# Editing a minibinder against a Bacillaceae protein

The target is a Bacillaceae protein annotated as a group-specific protein, possibly just one domain of it.

Target sequence: MKRMMGIVSTVLLAGTMAFSGSNVLVHADTASKPYQVVTPGENNEKPVTVGFDTQKEFESYVKKHPVSPNLTKTFQLSSQIYSTFYYDTDLQGAKFTVNATRNPVVITNFSGTNNDAVSSILTHPFGNYTMIYEHNNAQGRALAIVNNGKYLNLTNISMGDGERTWNDQVSSATVKAN

The site spans target strand residues, including K73, F75 and Y82, and loop residues, including L77, S78, Q80 and P125. The binder has 78 residues.

Starting design: DENIRYEKEPPNLVVSGDKVQVISNEIKYKGENPDVVDEKIEIMPLEKAKEYMREYLETVKGLSEEQKAIIREFISLN

This is the structural model for those sequences.
């Protein structure tokens, strides 16, 4: 009667299960979470995503894992750090910039035609994260995008609710200088 | 209105293999508040970018000593 070992299966399948001996949960860091960190890939290839259940975990991760210089050589001659937000995918259509801030971090609320209109984002090669939010004032679901000079199509990035992508869902953003 | 001015800053340079992403922008100042209003991104071969930045170093006024040092370092890449 091997079918009576449901305790082990329940522990592993529920994501909250403890396994005998070691209670280490191997959590699948997928786009199914309300708070996510994503690294843009080359030519809009599938980005790497890490997810969190709570805002506290997300903010702790972002604070503890600042964007590091990568192996790509960079030469910064301009003081301005910004990310560019496009109305259409693949960096097409109308666009606007969000300038980075450092202390205090300033949340930009999108208004008028910019609200819920963004379909792709080109990150700056410098600075820390480009943060986007579902609602004004950094409220709701959130995505932290690694600034690496590459872009994302938001149609490819789940909001983690099983229904929506980030396409046309961005209501506020900030770009962190450090 | 009278406090609005436009400036072009030196380009940022991102080297990836034998290519360079040259990121230029124009900045609108309203008082002391900058806003990036015109972004241009060009991808060119490393040697083309070095030639461009060599001419930039020789012709553009107002570069800081730190900016000049960065440009010279870039030009010296192999």
């Amino acid at each position: 009667m091997k079918r009576m070992m449901g305790i082990v299966s329940t522990v592993l399948l529920a994501g909250t299960m403890a396994f005998s001996g070691s209670n280490v949960l191997v959590h699948a860091d997928t786009a199914s979470k309300p708070y996510q960190v994503v690294t843009p890939g080359e030519n809009n290839e599938k980005p790497v995503t890490v997810g969190f259940d709570t805002q506290k975990e997300f903010e702790s991760y972002v604070k503890k894992h600042p964007v590091s210089p990568n192996l790509t050589k960079t030469f910064q001659l301009s003081s301005q750090i910004y990310s560019t937000f496009y109305y259409d995918t693949d960096l097409q259509g109308a666009k606007f910039t969000v300038n980075a801030t450092r202390n205090p971090v300033v949340i930009t609320n999108f208004s008028g035609t910019n609200n819920d209109a963004v379909s792709s984002i080109l990150t700056h090669p410098f600075g820390n994260y480009t943060m986007i939010y579902e609602h004004n004032n950094a409220q709701g679901r959130a995505l932290a995008i690694v600034n690496n000079g590459k872009y994302l199509n938001l149609t490819n990035i789940s909001m983690g609710d099983g229904e929506r992508t980030w396409n046309d869902q961005v209501s506020s953003a900030t770009v962190k200088a450090n | 209105d009278e406090n609005i001015r436009y400036e072009k800053e030196p380009p940022n340079l991102v080297v990836s293999g034998d290519k360079v992403q040259v990121i230029s922008n124009e900045i609108k100042y309203k008082g002391e508040n900058p806003d990036v209003v015109d972004e241009k991104i060009e991808i060119m071969p490393l040697e083309k970018a070095k030639e461009y930045m060599r001419e930039y170093l020789e012709t553009v006024k107002g570069l800081s000593e730190e900016q000049k040092a960065i440009i010279r370092e870039f030009i010296s890449l192999n």

The binder's second strand pairs with the target's backbone at K73 and F75, while its second helix covers target F75 and L77. Every structure and binding effect here is predicted by computation, not measured. Each trial edits the reference, the best binder so far.

## Trial 1

How would predicted binding shift with I to Y at position 23?

Result: It would probably strengthen, and the variant becomes the reference. On the binder's third strand, I23 rests against target P125. Tyrosine keeps that contact and adds a hydrogen bond to the backbone of target G149, so its longer reach plausibly helps. Binder E39 also gains a salt bridge with target K95.

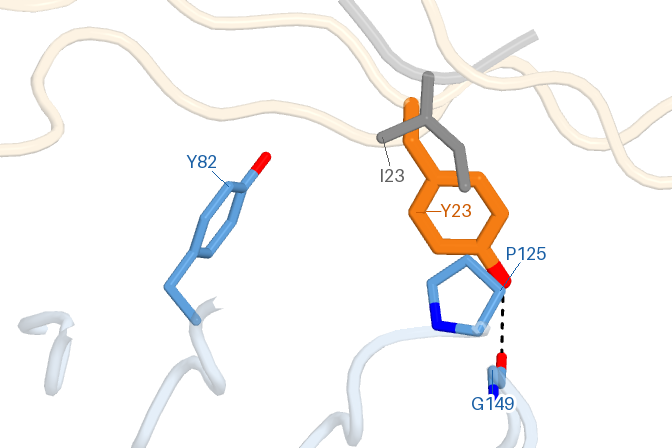
I to Y at position 23 near target Y82, P125 and G149, with the old side chain gray, the new one orange and target residues blue. Throughout, dashed lines are the polar contacts of just the one model drawn; the text follows the consensus of the predictions, so the two can differ.

## Trial 2

Will Y to S at position 23, with V to Q at position 36, strengthen modelled binding?

Result: No, predicted binding is far weaker, and no reliable complex emerges. Serine is probably too short to span target P125 and G149, while glutamine puts a polar group where the fourth strand's V36 meets target Y82. Either could be responsible.

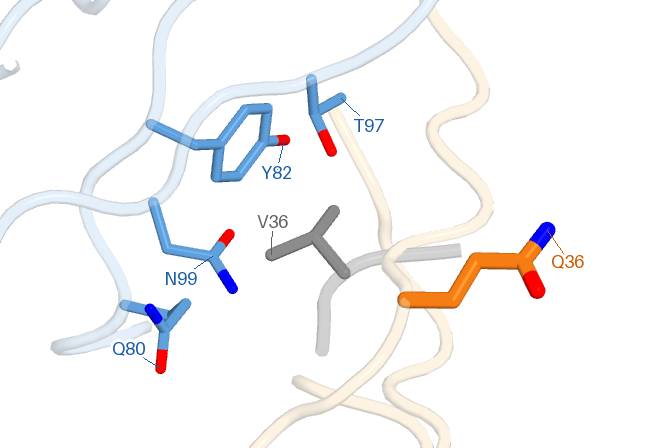
V to Q at position 36, overlaid on the reference pose, near target Q80, Y82, T97 and N99.

## Trial 3

True or false: E to D at position 39 is predicted to loosen binding.

Result: True, computed binding is weaker. This loop residue keeps its salt bridge and backbone hydrogen bond with target K95, and its contact with target Y82. The shorter aspartate hydrogen-bonds to target T84 but stops packing against T84 and T97, suggesting that length matters as well as charge.

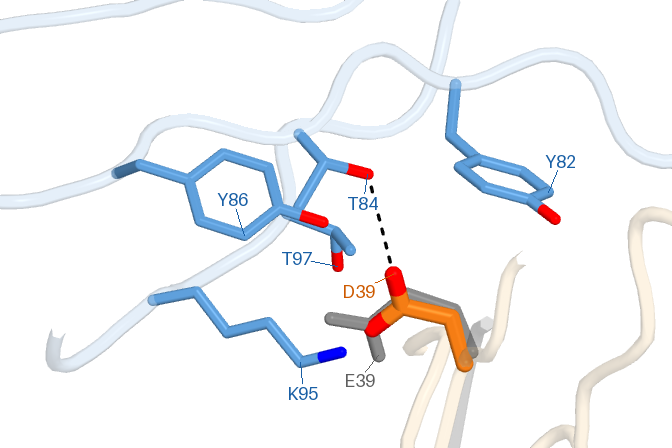
E to D at position 39, with target Y82, T84, K95 and T97.

## Trial 4

Is N to L at position 12 worth synthesizing, if the goal is higher predicted affinity?

Result: No, it is predicted to bind far worse, and its placement is uncertain. From the second strand, N12 touches target Q76 and F126 and hydrogen-bonds to the backbone of target L77 and S78. Leucine is similar in size but lacks the amide, the likely reason.

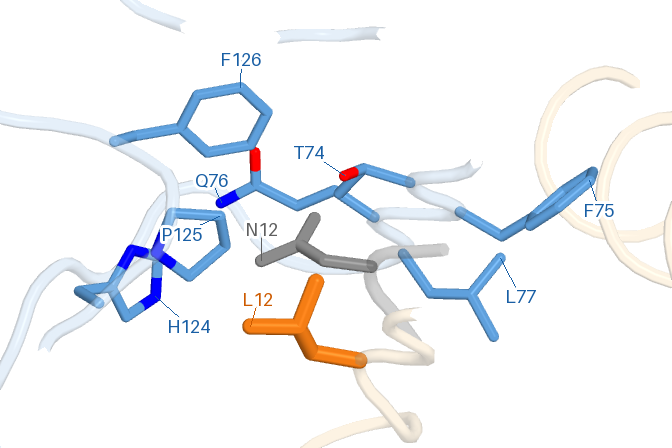
N to L at position 12, with target Q76, L77 and F126.

## Trial 5

Does V to N at position 36, with I to L at position 70, weaken or strengthen computed binding?

Result: It weakens predicted binding greatly, leaving no dependable pose. Asparagine makes the contact with target Y82 polar, and leucine reshapes the helix face over target F75 and L77. Their effects cannot be separated.

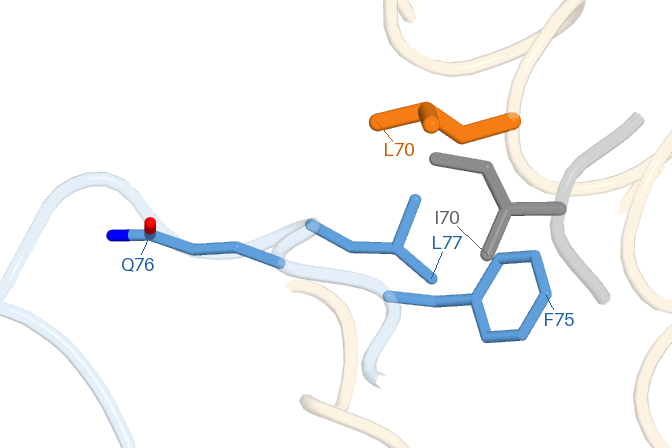
I to L at position 70, with target F75, Q76 and L77.

## Trial 6

How would predicted binding shift with I to V at position 70?

Result: It would likely weaken. Valine still meets target F75 and L77, but with one carbon fewer it may fill the space less well. Binder E39 also trades its salt bridge to target K95 for a hydrogen bond to target T84.

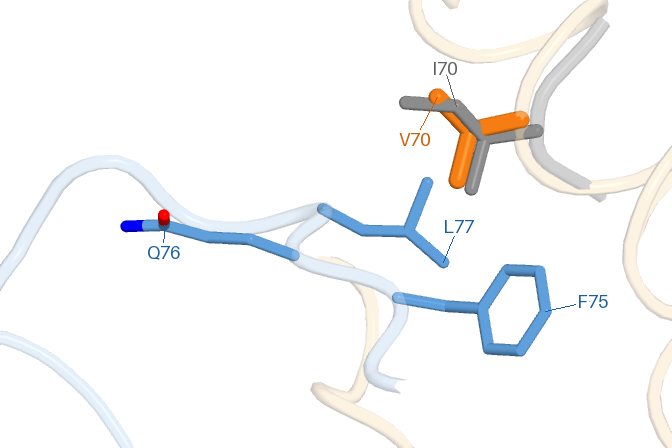
I to V at position 70, with target F75, Q76 and L77.

## Trial 7

Is E to Y at position 9 predicted to let the binder engage more strongly?

Result: No, it is expected to engage far less strongly, without a convincing pose. In its loop, E9 lies against target S78 and hydrogen-bonds to it. A bulky ring may be a poor substitute for a flexible carboxylate there.

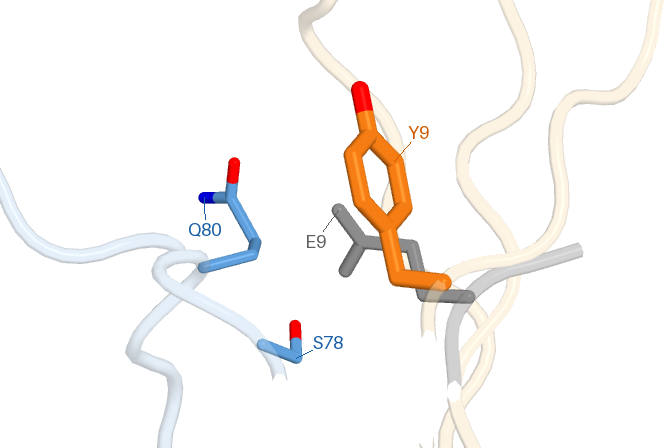
E to Y at position 9, overlaid on the reference pose, near target S78 and Q80.

## Trial 8

True or false: E to F at position 9 is expected to loosen binding.

Result: True, binding is modelled as weaker. Phenylalanine lies against target S78 and Q80 but cannot supply glutamate's hydrogen bond, and binder V36 loses contact with target Y82. The contacts do not explain why tyrosine fares worse still.

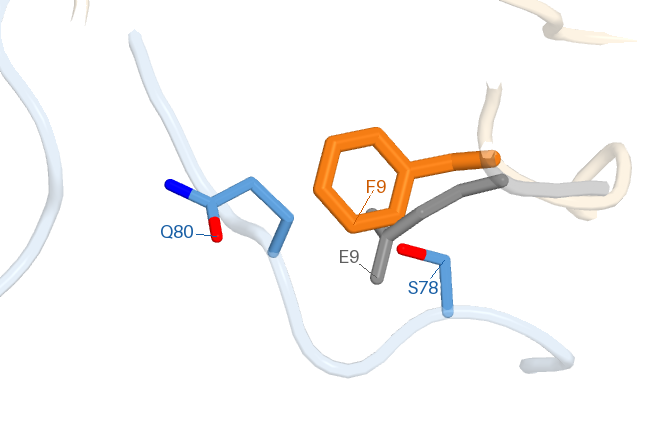
E to F at position 9, with target S78 and Q80.

## Trial 9

Is E to I at position 9, with L to F at position 13, worth synthesizing?

Result: No, it is expected to bind far worse, with no credible complex. Isoleucine removes the polar group facing target S78. On the second strand, L13 pairs with target F75 through the backbone and leans on it, so a ring might crowd that spot. Neither edit is isolated.

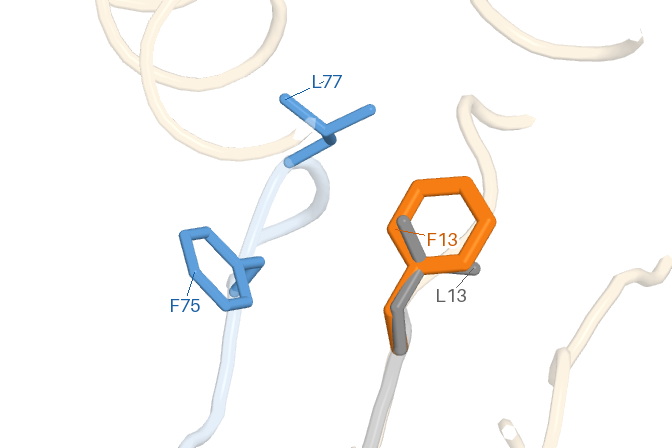
L to F at position 13, with target F75 and L77.

## Trial 10

Does N to Y at position 12, with I to L at position 71, weaken or strengthen modelled binding?

Result: Predicted binding weakens sharply, and the pose is unresolved. Tyrosine removes the amide that bonds to the backbone of target L77 and S78, while leucine alters a helix contact with target L77. Trial 4 makes position 12 a suspect without clearing position 71.

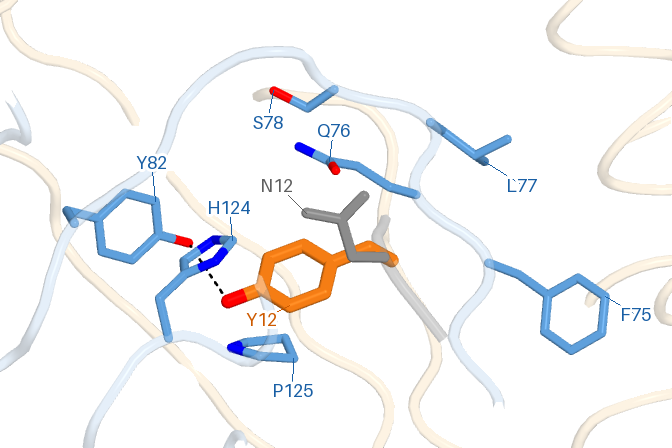
N to Y at position 12, with target Q76, L77 and S78.

## Trial 11

How would predicted binding shift with P to N at position 10 and Q to F at position 67?

Result: It would likely weaken. Both positions still touch target L77, but a hydrogen bond to its backbone disappears at helix position 67 and appears at loop position 10. Binder E39 loses its salt bridge too. Giving up proline's rigidity may also cost something, though the cause remains open.

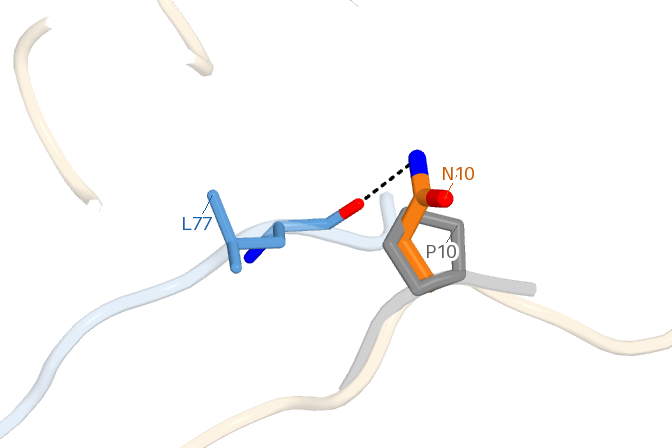
P to N at position 10, with target L77.

## Trial 12

Is L to K at position 13 expected to let the binder engage more strongly?

Result: No, predicted binding is far weaker, with no trustworthy placement. Leucine offers target F75 a compact hydrophobic surface. Lysine brings a charge that is probably costly to bury beside the paired strands.

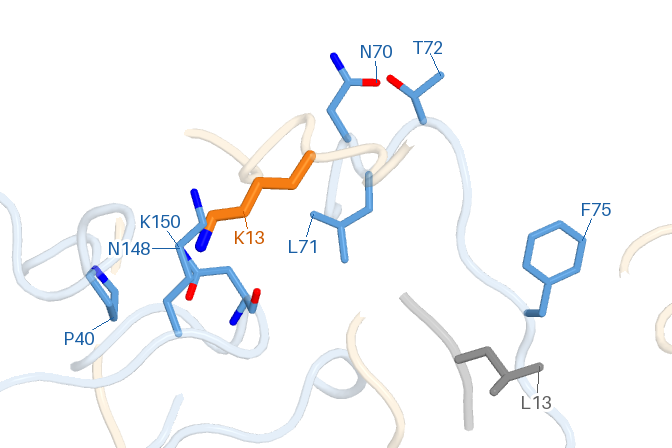
L to K at position 13, overlaid on the reference pose, near target L71, T72 and F75.

## Trial 13

True or false: N to I at position 12 loosens computed binding.

Result: True, and the predicted loss is large, with no settled pose. Like leucine, isoleucine has no side-chain group to hydrogen-bond with the backbone of target L77 and S78, which again points to the amide.

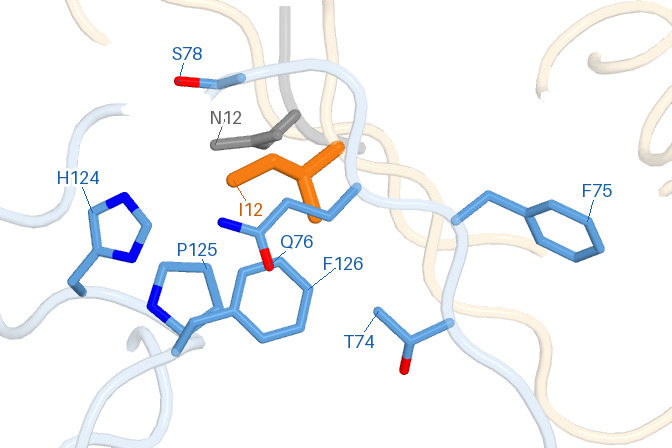
N to I at position 12, with target Q76, S78 and F126.

## Trial 14

Is E to D at position 9, with F to Y at position 74, worth synthesizing?

Result: No, it is predicted to bind far worse, and no firm pose appears. Aspartate keeps the charge but may fall short of target S78. Tyrosine adds a hydroxyl where the helix's F74 meets target F75. Either could hurt.

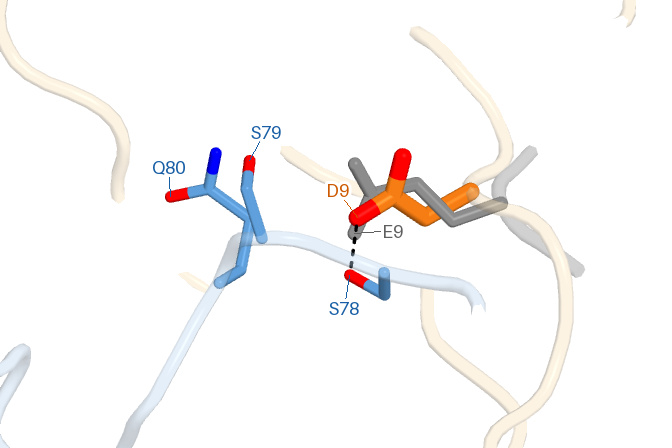
E to D at position 9, with target S78, S79 and Q80.

## Trial 15

Does Y to F at position 23, with P to Y at position 34, weaken or strengthen computed binding?

Result: It strengthens predicted binding, and both edits enter the reference. Binder F23 loses the hydrogen bond to target G149 but lies against both G149 and P125, suggesting that the hydroxyl is dispensable. On the fourth strand, P34 only grazes target Q80 and N99, whereas Y34 presses against both and hydrogen-bonds to Q80. Binder N12 gains a hydrogen bond to target S78 as E9 loses its own. Neither edit can be credited alone.

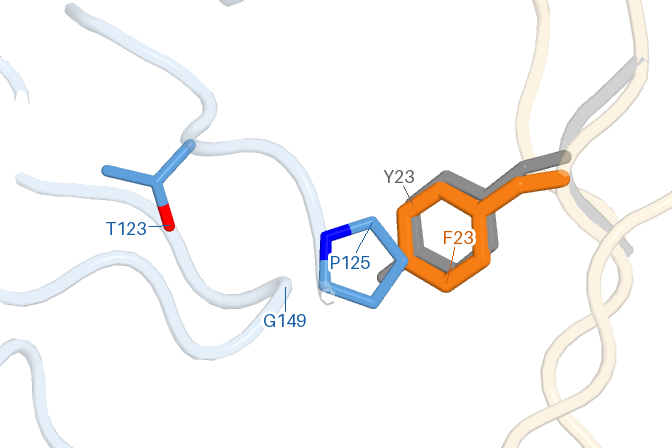
Y to F at position 23, with target T123, P125 and G149.

## Trial 16

How would predicted binding shift with L to I at position 13 and I to T at position 27?

Result: It would probably strengthen greatly, and both edits are kept. Binder I13 retains the backbone pairing and packing with target F75, and its beta-branched shape may suit the strand. On the third strand, T27 hardly reaches target Q80, which I27 rests on. Binder E9 leaves target S78 to hydrogen-bond with Q80, while binder Y34 swaps its bond to Q80 for a backbone bond to target N99. These contacts do not clearly explain so large a gain, or which edit supplies it.

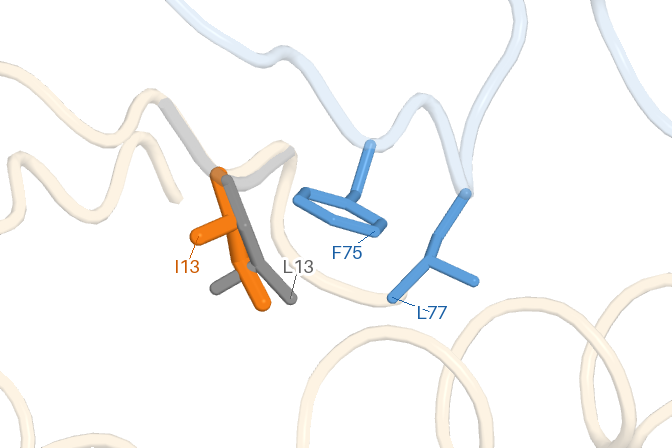
L to I at position 13, with target F75 and L77.

## Trial 17

Will Y to F at position 34, with F to W at position 74, strengthen modelled binding?

Result: No, predicted binding is far weaker, and the pose is doubtful. Position 34 keeps a ring for target Q80 and N99, and its backbone bond needs no hydroxyl. Tryptophan may be too large against target F75, but neither edit is tested alone.

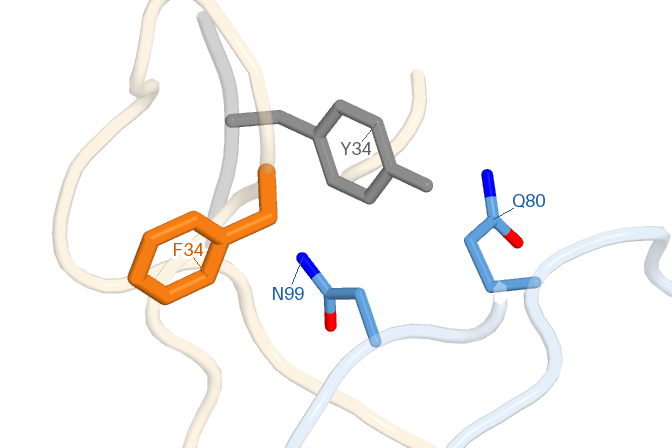
Y to F at position 34, overlaid on the reference pose, near target Q80 and N99.

## What this target wants

The best design comes from trial 16 and carries I13, F23, T27 and Y34. It is predicted to bind far better than the start, with a confidently modelled interface.

Final design: DENIRYEKEPPNIVVSGDKVQVFSNETKYKGENYDVVDEKIEIMPLEKAKEYMREYLETVKGLSEEQKAIIREFISLN

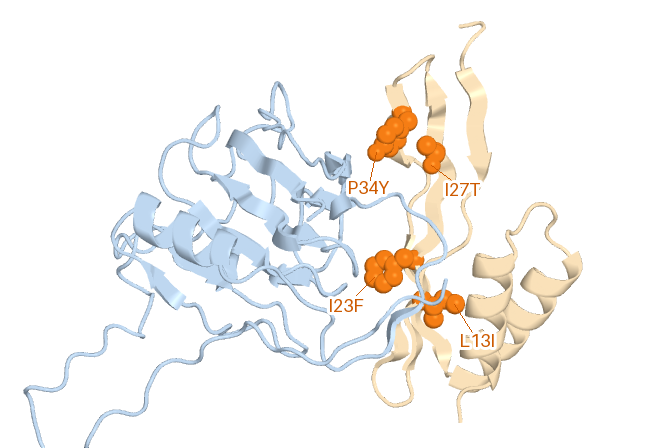
The final complex, with the target pale blue, the binder pale orange and side chains that differ from the start as orange spheres.

The predictions favor a binder strand that pairs with target F75 and K73 through positions 13 and 15, with a compact hydrophobic side chain at 13 and asparagine at 12 for the neighboring target backbone. Binder I70, I71 and F74 form a hydrophobic cover over target F75 and L77.

Around this core, they favor an aromatic ring at binder position 23 against target P125 and G149, and glutamate at 9 and 39, facing target Q80 and K95 respectively. Binder Y34 and T27 belong to favorable pairs, and V36 sits against target Y82, but their individual contributions are untested.

The predictions argue against hydrophobic replacements at binder position 12, lysine at 13, rings at 9, and shortening 39 or 70. Polar residues at 36 and larger rings at 74 appear only in unfavorable pairs, so they call for caution.